Student: The target is 7,8-dihydroneopterin aldolase from Ferrovibrio.

Target sequence: MTIHDRARAAWAEIPVPAITEASRPARRVFVRDLLLDALIGVYPEELTRAQKVLINMDLWVAETPGQPPRSYAEVVCYDNLVQRTKALLAEGHVGLVETLAERLAGLCLDDPRVLRTRVRVEKPDAIAEAAGVGVEIERRRG

Starting minibinder: SKSPEEELRKWYPEEAETLLDLFELFMRVVKKFGIEVGSEAYLRLVEVYSELFKELKERIRRQQ

Computed backbone of the complex, before any changes:
Amino acid sequence: MTIHDRARAAWAEIPVPAITEASRPARRVFVRDLLLDALIGVYPEELTRAQKVLINMDLWVAETPGQPPRSYAEVVCYDNLVQRTKALLAEGHVGLVETLAERLAGLCLDDPRVLRTRVRVEKPDAIAEAAGVGVEIERRRG
Amino acid sequence: SKSPEEELRKWYPEEAETLLDLFELFMRVVKKFGIEVGSEAYLRLVEVYSELFKELKERIRRQQ
């Protein structure tokens, strides 16, 4: 038994923190700075006047390292996610920024390959002194 | 005596909840009756909502 083998054995006896779902092999798929019009918010003028919302969605998609997908169906498609986001906003008033963020996280997690998502929704025009105000949430499968 | 900042903090939970309750009622009515955004019915409902929203907001300010 070499010195290297003894060192590895000693490290094996030291408790290693449990590997979490966050440490699984994953690819980050994202939509950055998607700028759309929405009816959002509770003030009366916000019920009839569309305003800009700035949307950022990050998806951590499960993968087998070193193996490319075999077909287009095996790839989480950001174009489909954008189209579904547009459809969601087209349904009518979406509530609060928190409400929209939760619904978008749900859209991201509809694909069972998505382990975790981070969604940010901003109103860039709500406060003149700020580049934007809003909410950011993280949701994961399970 | 209390600072203006301290008085504003007393507003957040109760005032927000009341206005949010009104908003949720508005959305519930829109959904229940299938009112299309931008329709005449929707705009009339928004007018009623606007009147109530302004009245409640003003009453909240008077309590300061």
């Amino acid at each position: 038994m070499t010195i290297h083998d003894r060192a590895r054995a000693a490290w094996a006896e030291i408790p290693v923190p449990a590997i979490t779902e966050a440490s699984r092999p994953a690819r980050r798929v994202f939509v950055r700075d998607l700028l759309l019009d929405a009816l959002i918010g509770v003030y009366p003028e916000e019920l009839t006047r569309a305003q800009k919302v700035l949307i950022n969605m990050d998806l951590w998609v499960a993968e087998t390292p070193g193996q490319p997908p075999r077909s287009y169906a095996e790839v989480v498609c950001y174009d489909n996610l954008v189209q579904r986001t547009k459809a969601l906003l087209a349904e009518g008033h979406v509530g609060l920024v928190e409400t929209l963020a939760e619904r978008l996280a749900g859209l991201c997690l509809d694909d069972p390959r998505v382990l975790r998502t981070r969604v940010r929704v901003e109103k860039p025009d709500a406060i003149a002194e700020a580049a934007g105000v809003g909410v950011e949430i993280e949701r994961r499968r399970g | 005596s209390k600072s203006p900042e301290e008085e504003l903090r007393k507003w957040y939970p109760e005032e927000a909840e009341t206005l949010l309750d009104l908003f949720e009622l508005f959305m519930r009515v829109v959904k229940k009756f299938g009112i299309e955004v931008g329709s005449e019915a929707y705009l009339r409902l928004v007018e009623v909502y606007s009147e109530l929203f302004k009245e409640l907001k003003e009453r909240i300010r008077r309590q300061q």

Tutor: All structures and binding effects discussed here are computed, and none are measured.

Student: Does replacing the binder's M with R at position 27, Y with V at 49 and K with I at 57 give the target a stronger partner than the starting design?

Tutor: No, a far weaker one is predicted, and the starting design remains our reference. There, M27 in helix 2 rests against target H93. In helix 3, Y49 hydrogen-bonds to the backbone of target V42 and packs against P44 and L47, while K57 only grazes target Y43. The variant cannot be placed reliably. Valine lacks tyrosine's reach and hydroxyl, a plausible cause, but the replacements cannot be judged separately.

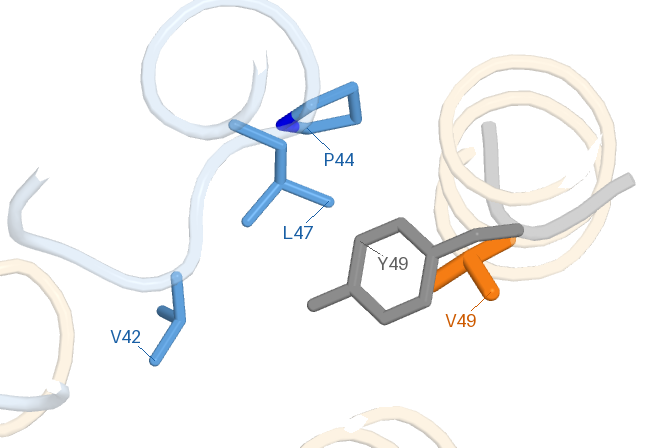
Y to V at position 49, overlaid on the reference pose by target V42, P44 and L47, with the old side chain gray, the new one orange and target residues blue. Here and below, any dashes link polar atoms that lie close in one sampled model; the description keeps to bonds found in a majority of the models.

Student: Tell me if V to F at position 46, S to R at 50 and F to N at 53 compromise binding.

Tutor: Yes, predicted binding is severely compromised, and no dependable pose emerges. These positions line one face of helix 3: V46 meets target L47 and T48, S50 meets P44, and F53 covers Y43 and P44. Bulkier residues at 46 and 50 may crowd the target, while asparagine gives up a broad nonpolar surface.

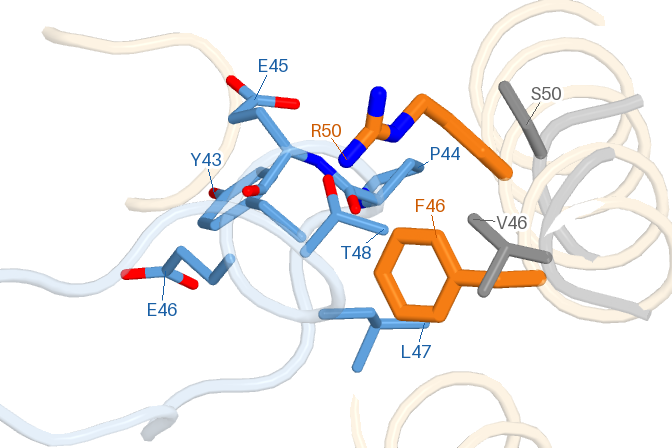
V to F at position 46 and S to R at 50, overlaid on the reference pose beside target residues Y43 through T48.

Student: Does binding rise after M to Q at position 27?

Tutor: No, it stays about flat in the prediction, so we keep methionine. Its packing against target H93 gives way to a hydrogen bond from glutamine to that residue's backbone. The side chains are similar in length, and the exchange appears roughly even.

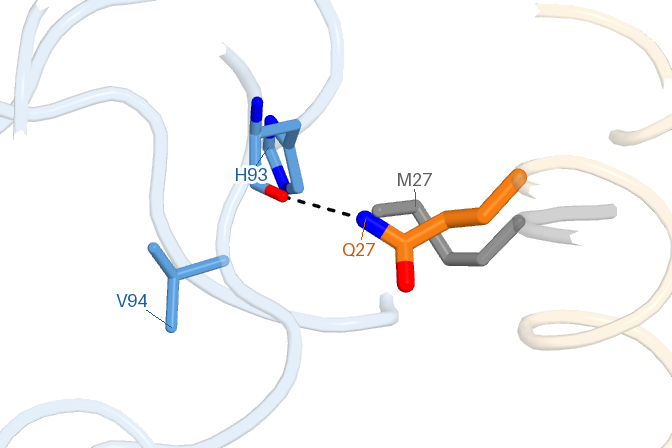
M to Q at position 27, near target H93 and V94.

Student: Compare the reference with a variant carrying M to S at position 27, V to I at 37 and Y to W at 49. Which binds more tightly?

Tutor: The reference is predicted to, by a wide margin. Its V37, in the loop between helices 2 and 3, touches target L39 and G92. The variant has no trustworthy pose. Serine may be too short to reach target H93, and tryptophan cannot put a hydrogen-bond donor exactly where tyrosine does, but neither explanation is isolated.

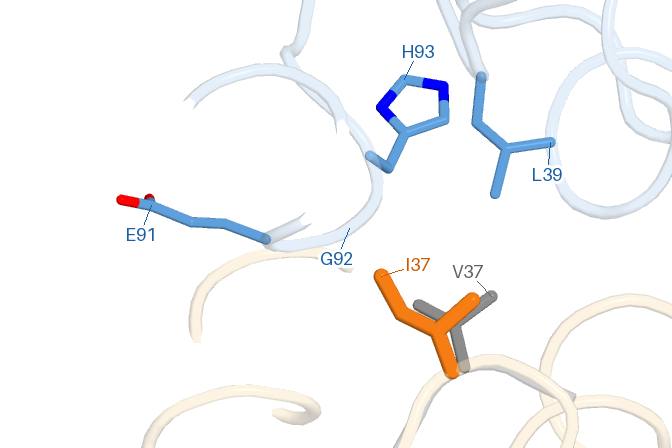
V to I at position 37, overlaid on the reference pose near target L39, E91, G92 and H93.

Student: Do F to Q at position 23, Y to I at 42 and Y to F at 49 make a stronger partner?

Tutor: No, a much weaker one is expected, with no clear placement on the target. In the reference, F23 of helix 2 nestles among target V42, L47, H93 and G95. Binder Y42, in helix 3, both packs against target L47 and hydrogen-bonds to its backbone. The variant makes position 23 polar and removes both tyrosine hydroxyls, so packing and hydrogen bonding probably suffer together.

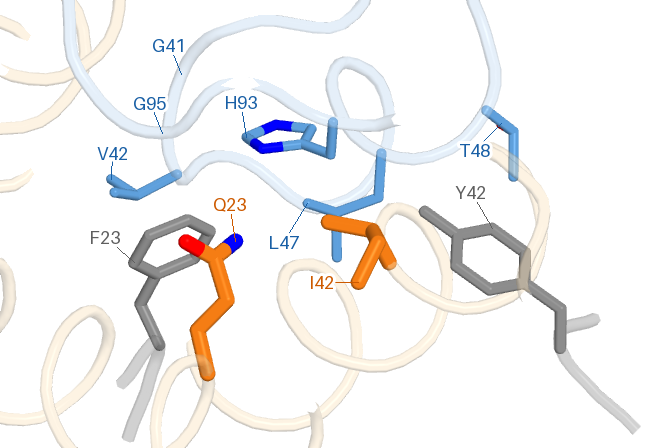
F to Q at position 23 and Y to I at 42, overlaid on the reference pose near target V42, L47, H93 and G95.

Student: Is binding compromised by F to I at position 26, S to Y at 50 and F to Y at 53?

Tutor: Yes, heavily, according to the prediction, and the pose becomes uncertain. F26 in helix 2 normally leans on target L47. Position 50 has again received a large side chain beside target P44, which suggests limited room there, although the other replacements could contribute.

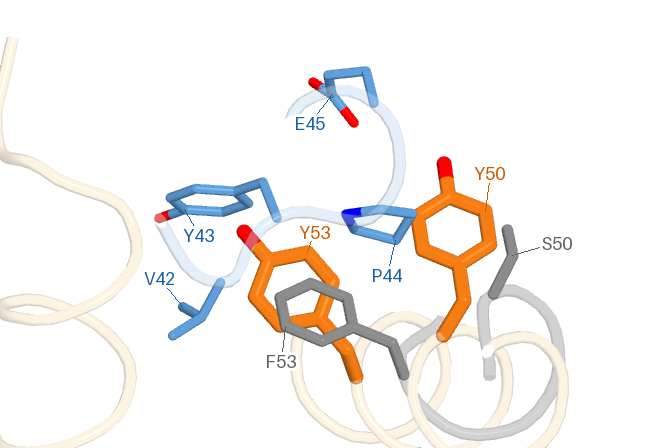
S to Y at position 50 and F to Y at 53, overlaid on the reference pose by target V42, Y43, P44 and E45.

Student: Determine whether binding rises after V to H at position 37.

Tutor: Yes, predicted binding rises sharply, and this variant becomes the reference. Histidine keeps the loop's contact with target L39 and touches T48 instead of G92. The pose shifts, bringing binder helix 1 against the target: E5 meets T99, and L8 meets E98 and T99. The longer, flat, partly polar side chain may suit a spot between a leucine and a threonine, though the benefit could also come from the overall repositioning.

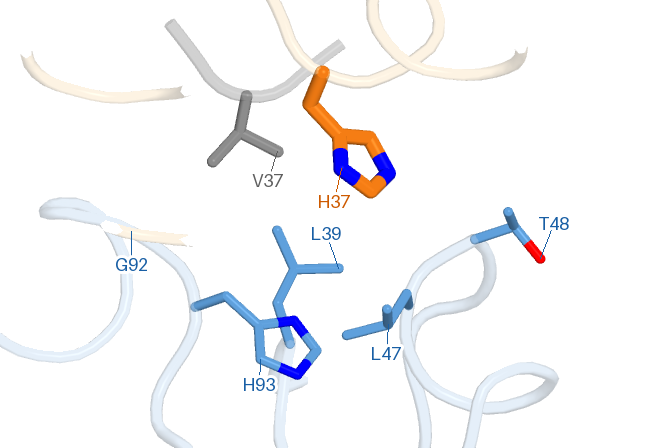
V to H at position 37, with target L39, L47, T48, G92 and H93.

Student: Which binds more tightly, the new reference or a variant with E to Y at position 5, F to N at 26 and L to F at 43?

Tutor: The reference, by far, in the prediction. Its E5 touches target T99 and forms a salt bridge with R103, while L43 in helix 3 just brushes target T48. Tyrosine cannot keep that charge pairing, and asparagine is a poor match for target L47. Either might matter, but the variant has no reliable pose to inspect.

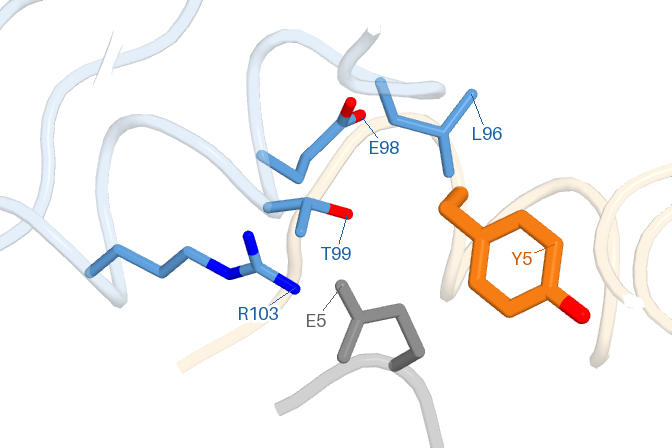
E to Y at position 5, overlaid on the reference pose near target L96, E98, T99 and R103.

Student: Does L to V at position 20 give the target a stronger partner?

Tutor: No, a weaker one is predicted. This helix 2 position touches target L96 with either side chain, and binder F23 even gains contact with target V94. The contacts alone do not explain the drop. Valine is shorter and less favorable in helices, so it may pack less snugly.

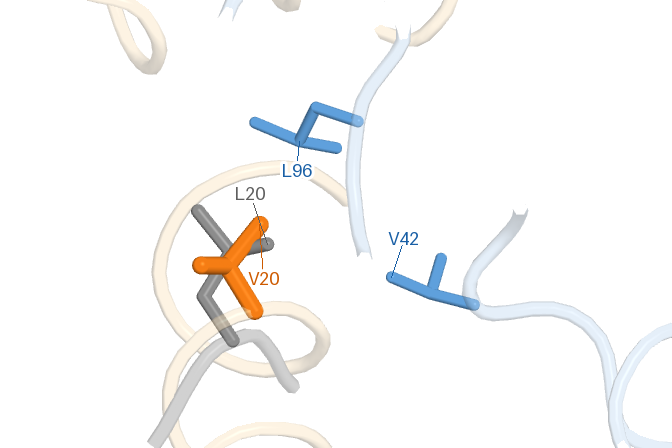
L to V at position 20, near target V42 and L96.

Student: Tell me if L to F at position 22 compromises binding.

Tutor: Yes, computed binding is weaker. Neither side chain at this helix 2 position makes lasting contact with the target. Yet binder L8 loses target T99, Y12 loses L96, and F53 loses V42. The larger ring may disturb how the binder's helices sit together.

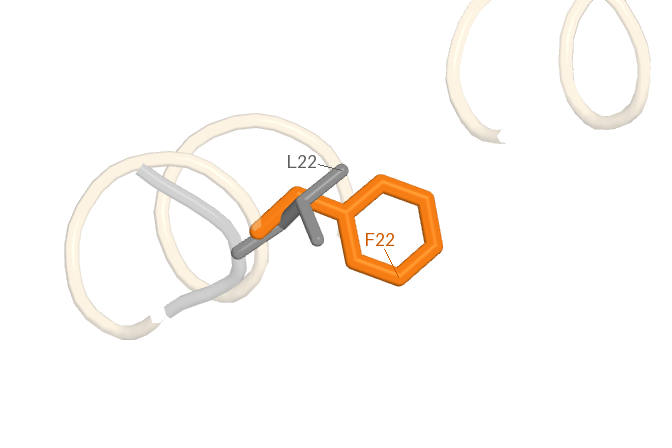
L to F at position 22, with no target residue close enough to draw.

Student: Does binding rise after F to Y at position 33?

Tutor: No, it is predicted to fall. This helix 2 position also has no stable target contact before or after. The pose moves, and binder E5 and L8 lose their packing around target E98 and T99. The effect seems indirect, and why the added hydroxyl causes it is unclear.

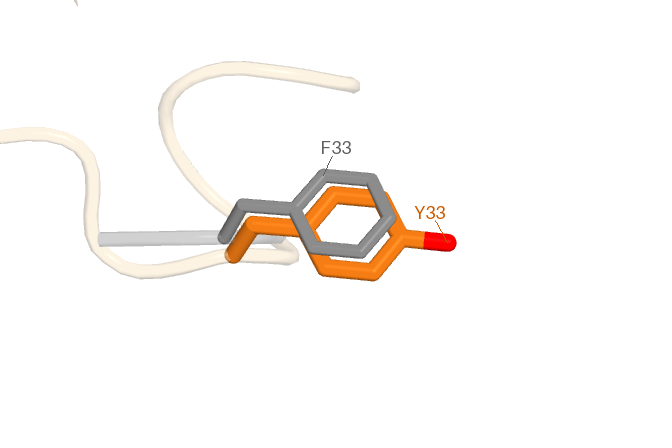
F to Y at position 33, with no target residue near enough to show.

Student: Compare the reference with a variant carrying K to P at position 2, P to A at 13 and S to A at 50. Which binds more tightly?

Tutor: The variant is predicted to, and it becomes the reference with all three replacements. Position 2, near the chain's start, and position 13, in helix 1, have no consistent target contact. A50 packs against target P44 as serine did, and binder F23 adds target V94. Alanine favors helices and offers a small nonpolar surface to the proline ring, but credit cannot be assigned to one replacement. Binder E5 and L8 lose their packing on target E98 and T99, so those contacts appear dispensable.

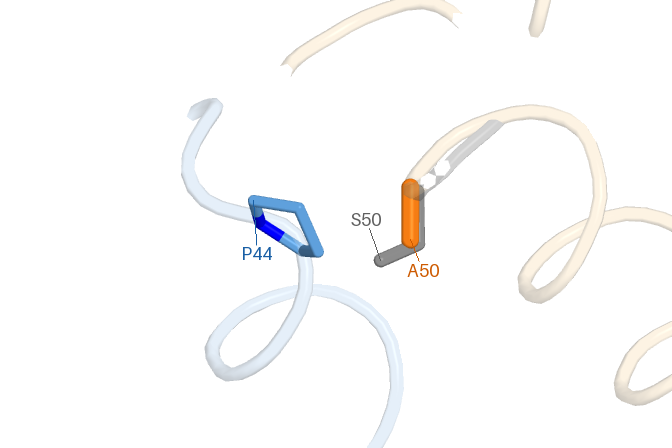
S to A at position 50, beside target P44.

Student: Does F to I at position 26, on its own, make a stronger partner?

Tutor: No, an equivalent one is expected, and phenylalanine stays. Both side chains pack against target L47, so a nonpolar group seems sufficient without an aromatic ring. This also points toward positions 50 and 53 in the earlier variant containing this replacement, although its background differed.

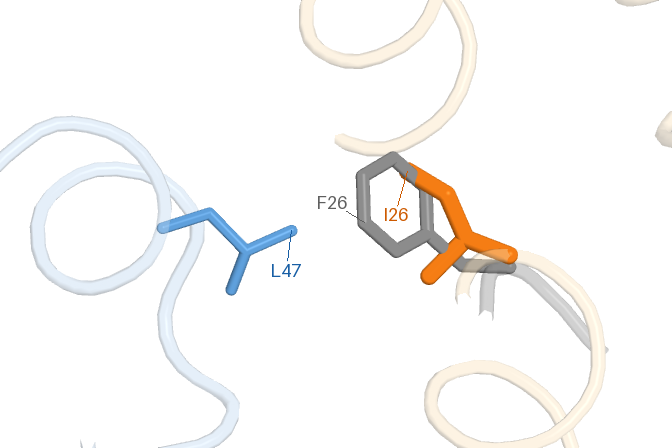
F to I at position 26, against target L47.

Student: Do F to L at position 26, L to V at 43 and V to P at 46 compromise binding?

Tutor: Yes, modelled binding is far weaker. Binder L26 still meets target L47, and P46 still meets L47 and T48, but V43 loses the light touch on T48. Elsewhere, binder M27 loses its packing on target H93, Y42 on L47, and F53 on V42. Proline lacks the backbone hydrogen a helix needs, so distortion of helix 3 is a likely, though unisolated, cause.

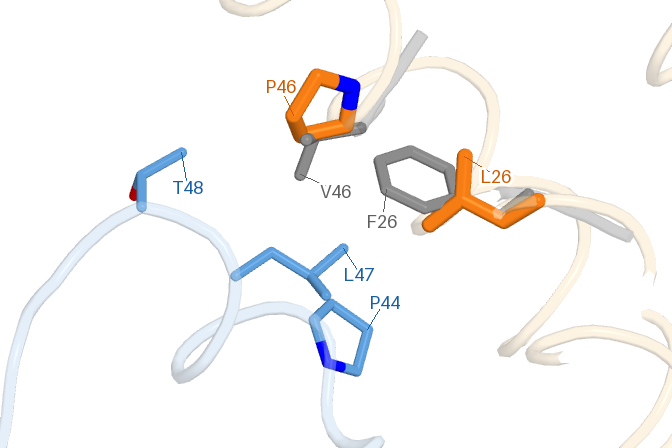
V to P at position 46 and F to L at 26, near target P44, L47 and T48.

Student: Determine whether binding rises after Y to H at position 49.

Tutor: No, it falls in the prediction. Histidine keeps the packing against target P44 and L47 but loses the hydrogen bond to the backbone of V42, which binder F53 also stops touching. This single replacement suggests that tyrosine's reach and hydroxyl matter, consistent with the poor variants containing valine, tryptophan or phenylalanine here.

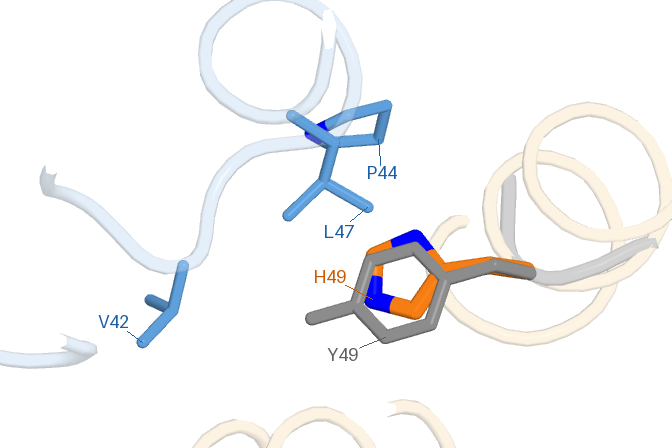
Y to H at position 49, with target V42, P44 and L47.

Student: Which binds more tightly, the reference or a variant with H to W at position 37, L to H at 43 and F to V at 53?

Tutor: Neither; they look equivalent in the prediction, so the reference stands. Its H37 now touches only target L39, whereas tryptophan also reaches T48 and hydrogen-bonds to the backbone of L47. Binder H43 packs against target T48, and binder L19 gains target V42 and Y43. However, V53 keeps only P44, giving up phenylalanine's contacts with target V42 and Y43. Gains and losses may cancel.

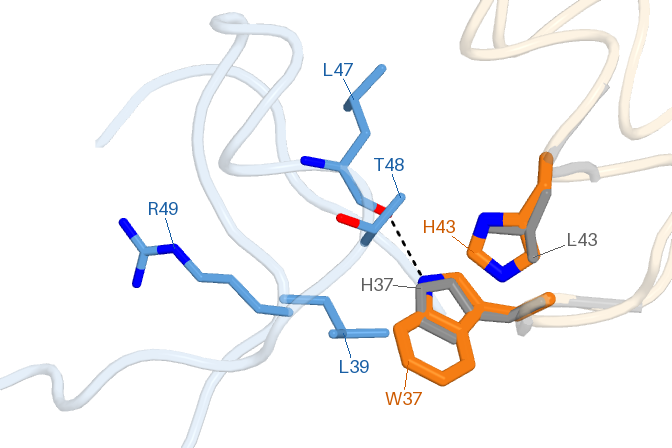
H to W at position 37 and L to H at 43, near target L39, L47, T48 and R49.

Student: Which design is best overall?

Tutor: The one carrying K to P at position 2, P to A at 13, V to H at 37 and S to A at 50. It is predicted to bind far better than the starting design, with a confidently modelled interface.

Final sequence: SPSPEEELRKWYAEEAETLLDLFELFMRVVKKFGIEHGSEAYLRLVEVYAELFKELKERIRRQQ

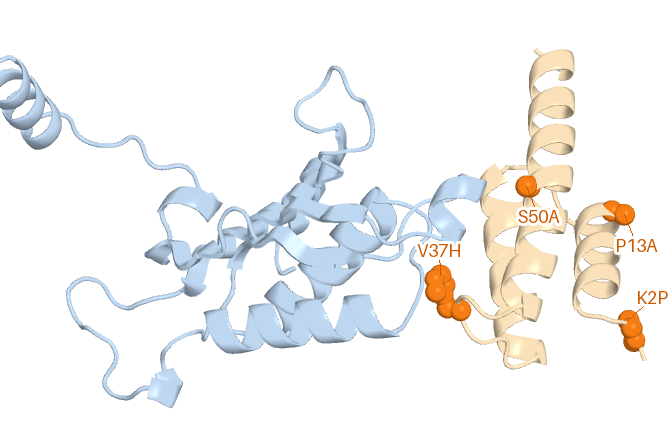
The final complex, with the target pale blue, the binder pale orange and side chains that differ from the start shown as orange spheres.

Student: What does this target want from a binder?

Tutor: The predictions favor mostly nonpolar coverage of the target's L39 to T48 and H93 to L96 stretches. Binder F23 bridges them, while F26 and V46 pack around target L47, and F53 covers target V42, Y43 and P44. Tyrosines at binder positions 42 and 49 add hydrogen bonds to the target's backbone, with the clearer evidence for 49.

They also favor leucine over valine at 20, histidine over valine at 37, and probably a small residue such as alanine at 50. There is some freedom: isoleucine serves at 26, glutamine at 27, and tryptophan at 37 with valine at 53 holds level in the combination tried.

The predictions argue against losing tyrosine at 49 and, less directly, against bulk at 50 or proline at 46. They also disfavor phenylalanine at 22 and tyrosine at 33, even though neither position holds the target directly.